Engineer: The phenylalanine of an Asn-Pro-Pro-Phe motif sits in a loop at this site on the E. coli N-6 DNA methylase. Our binder is an 80-residue miniprotein.

Target: MNSNYMPFTQRDSLGRYYTKESISALLVSQMKAEKVNNIIDLASGEGSLTYAALDRWKNAEAYSLDIESRMSKKVCDNLTHIVTDALVHSFPEMLARHQGNFDVAVCNPPFTLPEWRDDYFKIISEIGADKYISVSKYVPAEIIFISQVIRFLKKGGEAGIILPDGIFTARKFIV

Starting binder: MRRLSRRYRNLRLVVLEYGVSERDLLRMAGDDESEESARRRLRDRLRMLRAFLRALSSEEDEAEVEGEDGTARVRIIRLR

Backbone model:
């Protein structure tokens, strides 16, 4: 059906604010990784970040995950799209064998407060971050996705992440 | 484990802060909730996320960068 939730992530009228593609390109341009063999996008949506990463690291093998199939372009030979819930602790072998080996991750996490699941605690505790948050009640999806991103990266790896503006200085508006 | 597991140290996170209006954020939080309740949840959620990122960080740099749609804030976080 019509995706009414897509219009407000794209732009204002007349394209004064660029689409998600321009934001994705900007994020990727700020990353320092050079020799990138594999890329993961844990919440790919229409694929904007995945495609931006592949445009920069053209020969990398990319994996894109989303709970729904929403990729806007054709899947190419070096892109595997998997419709799955990325917020699980254990993945099927096809993906699990690559976990911890990614050079680069990109992620624009959904802005949601999911119902608590034990997998969230396992994901957060595995990276040693359970001490920094209360995981028993209201855990933003962003925290779980960032924790999962960290689990997928190799030692020394790099992630590009999109988060709401003002999160670090938002005493005036939101916090 | 005092901070992050040794396996995950020296990771680099590049965080781009993307402008999303409060109205857009509230719309993402759900439609069956009063506006006052939604604002409270949004505020608490952002507070948690900020604390989480600061707790993960051993080193942070911030820059404003020019893109095709204006200036954006980028934060570079190293995990420790």
């Amino acid at each position: 059906m019509n995706s009414n939730y897509m219009p407000f992530t794209q732009r204002d009228s007349l394209g004064r604010y660029y689409t998600k593609e321009s934001i994705s390109a900007l994020l990727v341009s700020q990353m320092k990784a050079e020799k990138v063999n594999n890329i993961i996008d844990l919440a790919s949506g229409e694929g904007s970040l995945t495609y931006a990463a592949l445009d920069r690291w053209k020969n990398a093998e990319a994996y894109s995950l989303d709970i729904e199939s929403r990729m806007s372009k054709k899947v190419c030979d070096n892109l595997t799209h998997i419709v799955t819930d990325a917020l699980v602790h254990s993945f099927p072998e096809m993906l699990a064998r690559h976990q911890g080996n990614f050079d680069v991750a990109v992620c624009n996490p959904p802005f949601t407060l999911p119902e608590w699941r034990d997998d969230y605690f396992k994901i957060i505790s595995e990276i040693g971050a359970d001490k920094y948050i209360s995981v028993s009640k209201y855990v933003p999806a962003e925290i779980i996705f960032i924790s999962q991103v960290i689990r997928f990266l190799k030692k020394g790896g790099e992630a590009g992440i999109i988060l709401p503006d003002g999160i670090f200085t938002a005493r005036k508006f939101i916090v | 484990m005092r901070r992050l597991s040794r396996r995950y140290r020296n990771l680099r996170l590049v965080v781009l802060e993307y402008g999303v209006s409060e109205r857009d954020l509230l719309r993402m939080a759900g439609d069956d909730e009063s506006e006052e309740s939604a604002r409270r949840r949004l505020r608490d959620r952002l507070r948690m996320l900020r604390a989480f990122l600061r707790a993960l960080s051993s080193e942070e740099d911030e820059a404003e960068v020019e893109g095709e749609d204006g200036t954006a804030r980028v934060r570079i976080i190293r995990l420790r």

How does it sit?

Analyst: Its first strand pairs with the target's strand from Ala159 to Leu163, while its second helix lies across target Phe111, Pro140 and Tyr132. Every structure and outcome here comes from computation, with nothing measured in an assay.

Engineer: What happens with the binder substitutions Arg12Ile and Glu66Asp?

Analyst: The variant ranks about the same. Arg12 loses its salt bridge to target Glu158 and its backbone pairing, but also leaves the like-charged Lys32, which may compensate. Position 66 hardly participates either way. The starting design stays.

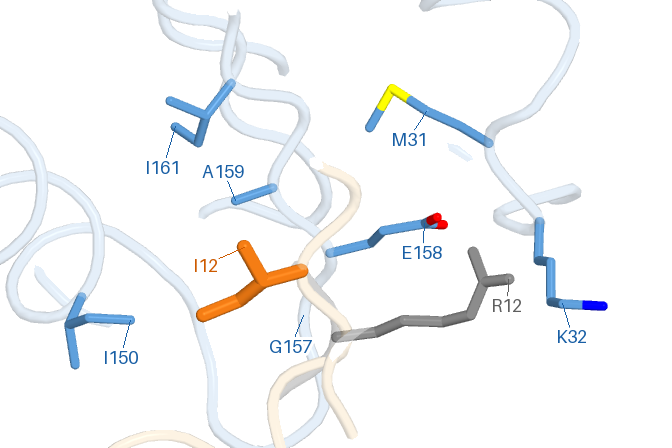
Arg12Ile near target Lys32 and Glu158, with the old side chain gray, the new one orange and target residues blue. Here and below, any dashes link polar atoms that lie close in one sampled model; the text goes by what most predictions agree on, which may be fewer bonds.

Engineer: Leu46Met with Asp69Ile?

Analyst: That is predicted to impair binding. Helix position 46 moves from target Phe111 to Ile167, and loop position 69 trades a hydrogen bond with target Ser22 for packing against Ile23. Either change could be responsible.

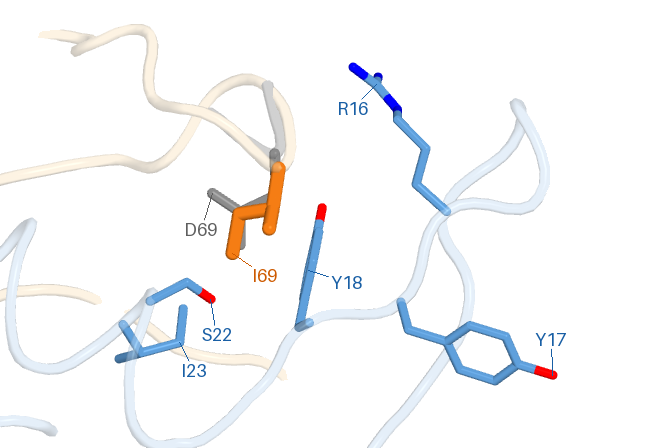
Asp69Ile beside target Ser22 and Ile23.

Engineer: Arg27Gln and Met48Ile?

Analyst: Predicted binding is essentially unchanged. Position 27 has no lasting target contact, and isoleucine at 48 covers target Pro140 as methionine does.

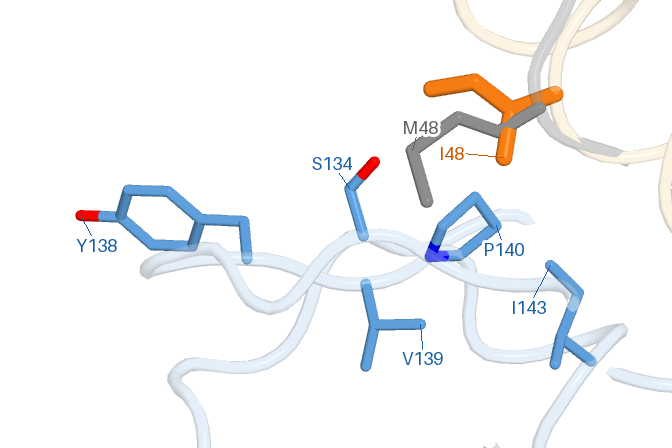
Met48Ile by target Pro140 and Ile143.

Engineer: What about Leu11Thr and Leu25Val?

Analyst: The ranking holds level. Leu11, on the first strand, nestles against target Ile150, Leu153 and the adjoining loop, which threonine only grazes, so that packing seems dispensable. Val25 still reaches target Phe111.

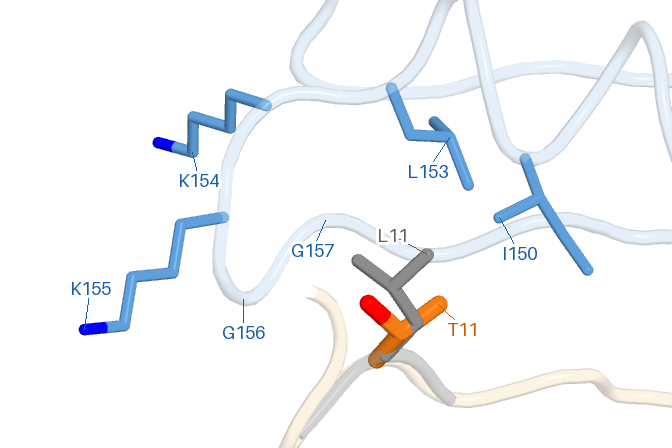
Leu11Thr near target Ile150 and Leu153.

Engineer: And Leu11Phe with Arg50Tyr?

Analyst: This one ranks worse. Phe11 keeps most of leucine's partners, while Tyr50 loses arginine's hydrogen bond to the backbone of target Ile167. The binder shifts, and its Val14 leaves target Gln30 and Glu158. Either ring might be awkward to accommodate.

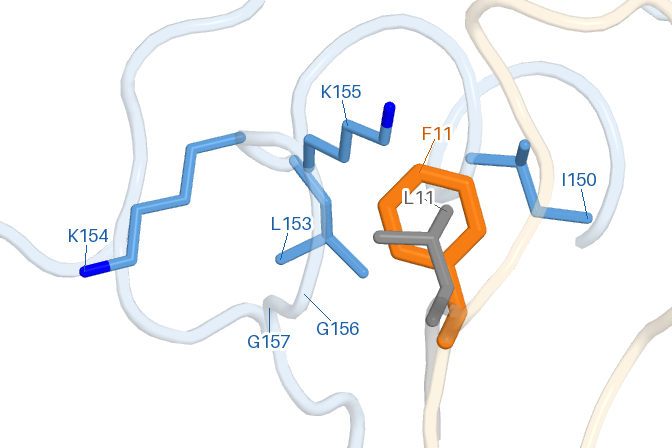
Leu11Phe beside target Ile150, Leu153 and Lys155.

Engineer: Glu17Arg and Asp32Glu?

Analyst: They make no real difference to the ranking. Arg17 turns a like-charge encounter with target Asp165 into a salt bridge, but binder Arg45 loses its bridge to target Glu142, perhaps cancelling the gain. Position 32 stays clear of the target.

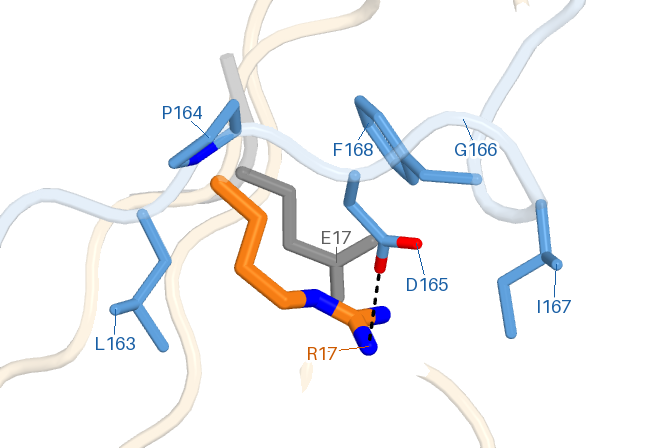
Glu17Arg near target Asp165 and Phe168.

Engineer: Arg12Val together with Leu56Asp?

Analyst: The variant is far less likely to bind, by the model. Leu56 rests on target Tyr132, and aspartate abandons that contact. Val12 pairs further along the target strand, and binder Tyr8 and Leu11 leave target Ile150. Since isoleucine at 12 is tolerated, I suspect the charge at 56, though neither substitution is isolated.

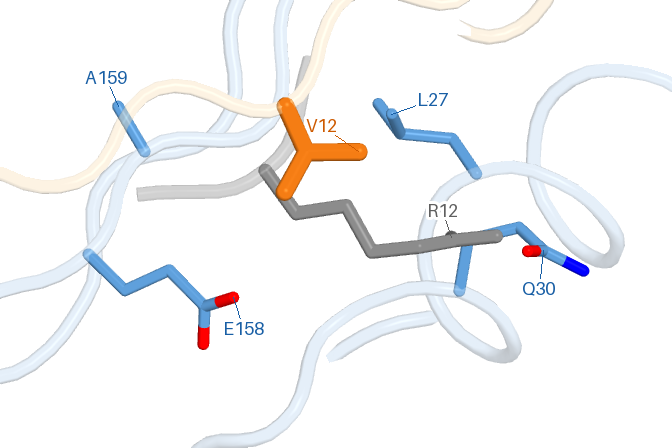
Arg12Val near target Glu158 and Ala159, with the earlier binder overlaid on the variant's pose.

Engineer: Leu11Val and Leu46Trp?

Analyst: They rank alongside the starting design. Val11 only brushes the target loop, much like threonine. Trp46 moves from target Phe111 to Ile167, as methionine does, which suggests Asp69Ile may explain that earlier decline.

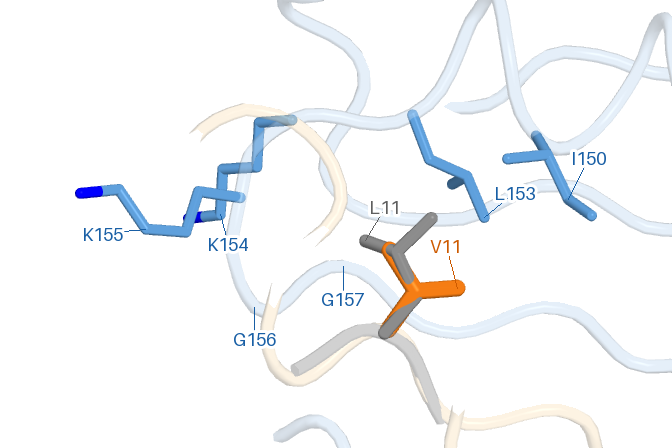
Leu11Val by target Leu153 and Gly156.

Engineer: Ser5Pro with Ala29Met?

Analyst: This pair is predicted to improve binding and becomes the best design so far. Loop position 5 exchanges a backbone hydrogen bond with target Ile127 for packing on Ile127 and Gly128, and proline may also stiffen the loop. Met29 just reaches target Phe111, where alanine has no steady contact. The credit can't be divided.

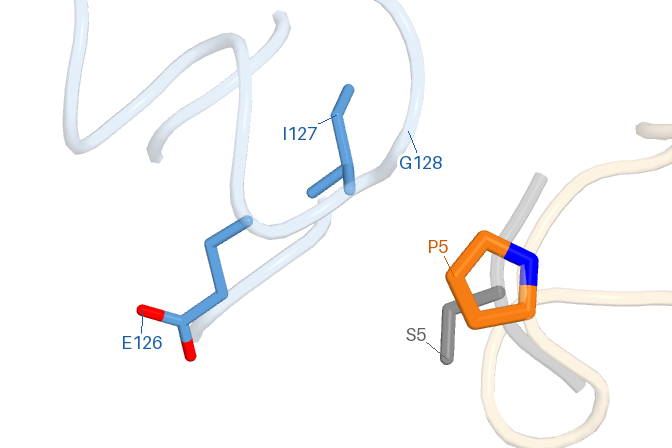
Ser5Pro beside target Ile127 and Gly128.

Engineer: Building on that, Tyr8His and Met48Tyr?

Analyst: Those are expected to hurt. His8 gives up tyrosine's packing on target Ile127 and Ile150, Tyr48 leaves target Pro140, and binder Pro5 slips off target Ile127. Uncovering these greasy surfaces is the likely cost.

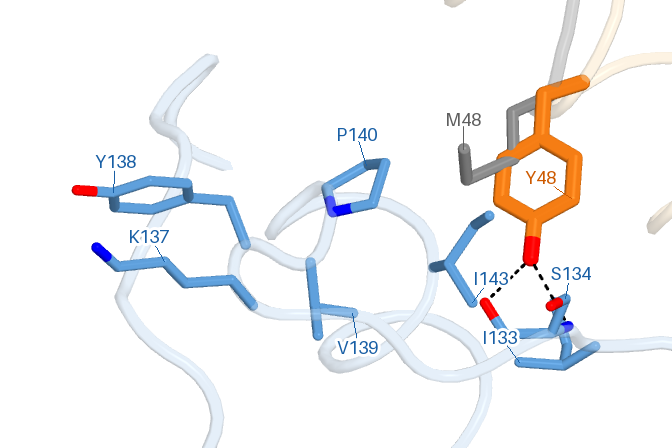
Met48Tyr near target Tyr138 and Pro140.

Engineer: Tyr8Glu and Leu13Thr?

Analyst: The result ranks far worse, with the binder in a different pose. Glu8 finds no steady partner, and strand position 13 moves from target Ile161 to Leu27. Both substitutions put polar groups where nonpolar packing was, which plausibly unseats the binder.

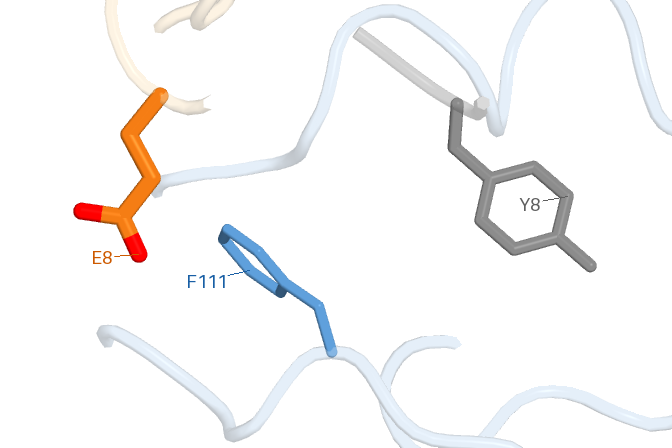
Tyr8Glu with target Phe111, the earlier binder overlaid on the variant's pose.

Engineer: Leu16Asn plus Arg50Ala?

Analyst: Predicted binding is greatly impaired. Asn16 keeps the backbone pairing but loses leucine's packing on target Leu26 and Leu27, and binder Tyr18 comes unpaired. Ala50 loses the hydrogen bond to target Ile167. That bond also disappears harmlessly in the Glu17Arg variant, so the polar residue at 16 is the likelier cause.

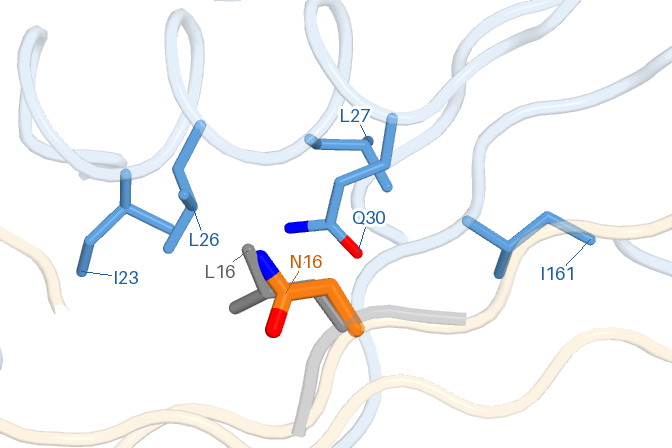
Leu16Asn near target Leu26, Leu27 and Ile161.

Engineer: Gly19His and Val20Ile?

Analyst: They leave the ranking about where it is. In the loop after the first strand, His19 adds a hydrogen bond to target Asp165, and Ile20 meets target Pro164 as valine does. The contacts don't explain why the extra bond brings nothing.

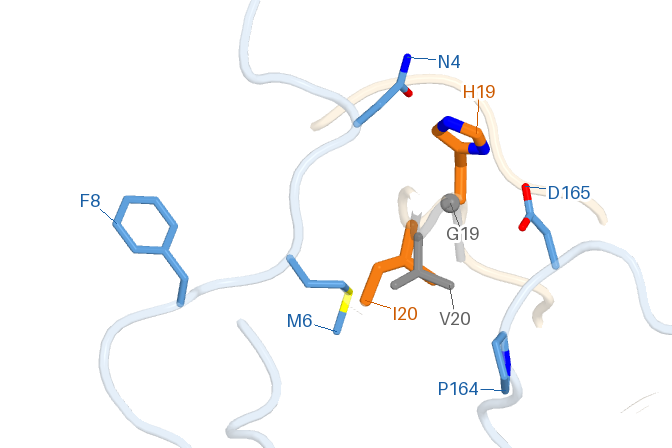
Gly19His and Val20Ile by target Pro164 and Asp165.

Engineer: Arg45His with Leu49Ile?

Analyst: The variant ranks better, and both substitutions carry forward. His45 replaces the salt bridge to target Glu142 with a hydrogen bond while staying against Phe111, Leu113 and Pro140. Ile49 leaves target Leu163 and Ile167 for Pro140, keeping Glu142. The binder resettles, its Val20 forming a backbone hydrogen bond with target Gly166. The more compact pair may seat the helix better, though neither appears alone.

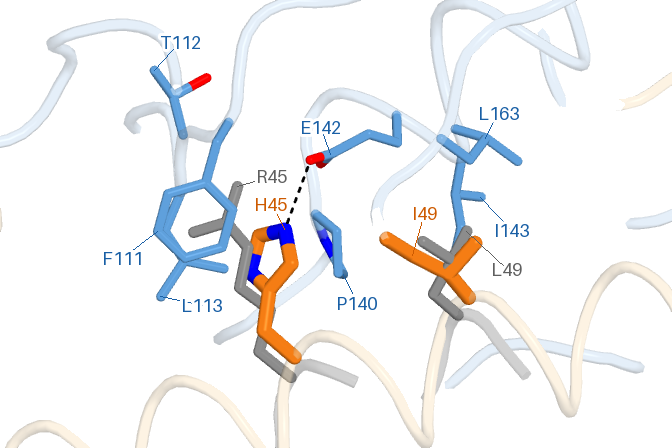
Arg45His and Leu49Ile near target Phe111, Pro140 and Glu142.

Engineer: From there, Gly19Pro and Val20Ala?

Analyst: The model finds it about as likely to bind as the best design so far. Pro19 gains packing on the target's Tyr18. Position 20 trades target Phe8 and Gly166 for backbone hydrogen bonds to Asp165 and Lys172, apparently an even exchange.

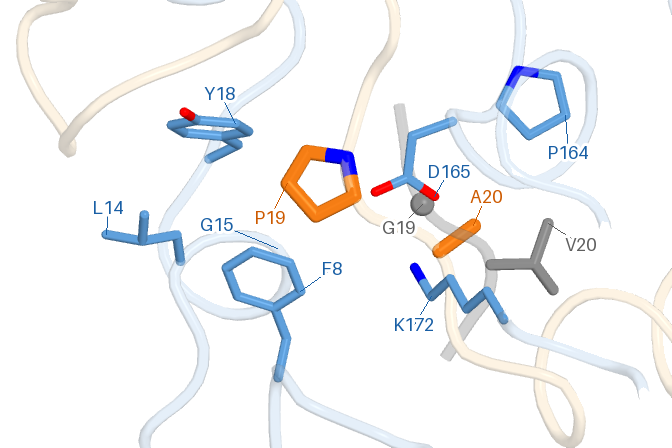
Gly19Pro and Val20Ala near target Tyr18, Asp165 and Lys172.

Engineer: Arg7Gln and Met28Ile?

Analyst: Predicted binding holds steady. Gln7 loses arginine's hydrogen bond to the backbone of target Leu153. Ile28 releases target Phe8 but keeps Phe111, which binder Leu25 and Leu46 now rejoin, possibly offsetting the losses.

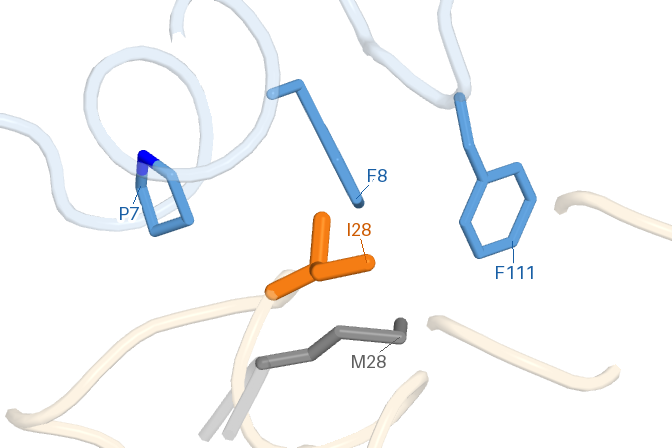
Met28Ile beside target Phe8 and Phe111.

Engineer: Which design comes out best overall?

Analyst: The one carrying Ser5Pro, Ala29Met, Arg45His and Leu49Ile. It ranks better than the start, and its interface is confidently predicted.

Final binder: MRRLPRRYRNLRLVVLEYGVSERDLLRMMGDDESEESARRRLRDHLRMIRAFLRALSSEEDEAEVEGEDGTARVRIIRLR

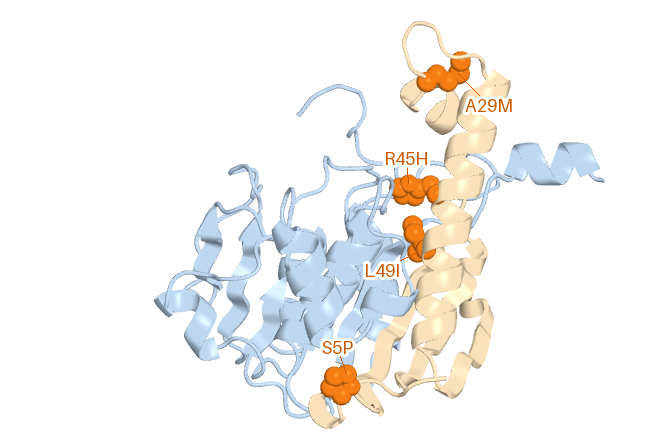
The final complex, target pale blue and binder pale orange, with side chains that differ from the start as orange spheres.

Engineer: So what does this target want?

Analyst: The predictions favor a binder strand paired with target Ala159 through Asp165, with nonpolar side chains at binder positions 13, 14 and 16 against target Ile161, Met31, Leu26 and Leu27. They favor Pro5 and Tyr8 in the binder's loop, covering target Ile127 and Ile150. On the binder's helix, they favor His45 with Ile49 around target Glu142, methionine or isoleucine at 48 on target Pro140, and Leu56 on target Tyr132. Binder Phe52 also packs broadly there, though it is never varied.

Binder positions 19, 20 and 28 tolerate change, 11 accepts smaller residues, and an added salt bridge or hydrogen bond to target Asp165 brings no net predicted gain. Avoid polar or charged replacements at 8, 13, 16 and 56, and be wary of tyrosine at 48 or 50, phenylalanine at 11 and isoleucine at 69. Because the substitutions all come in pairs, each of these single-position lessons is an inference.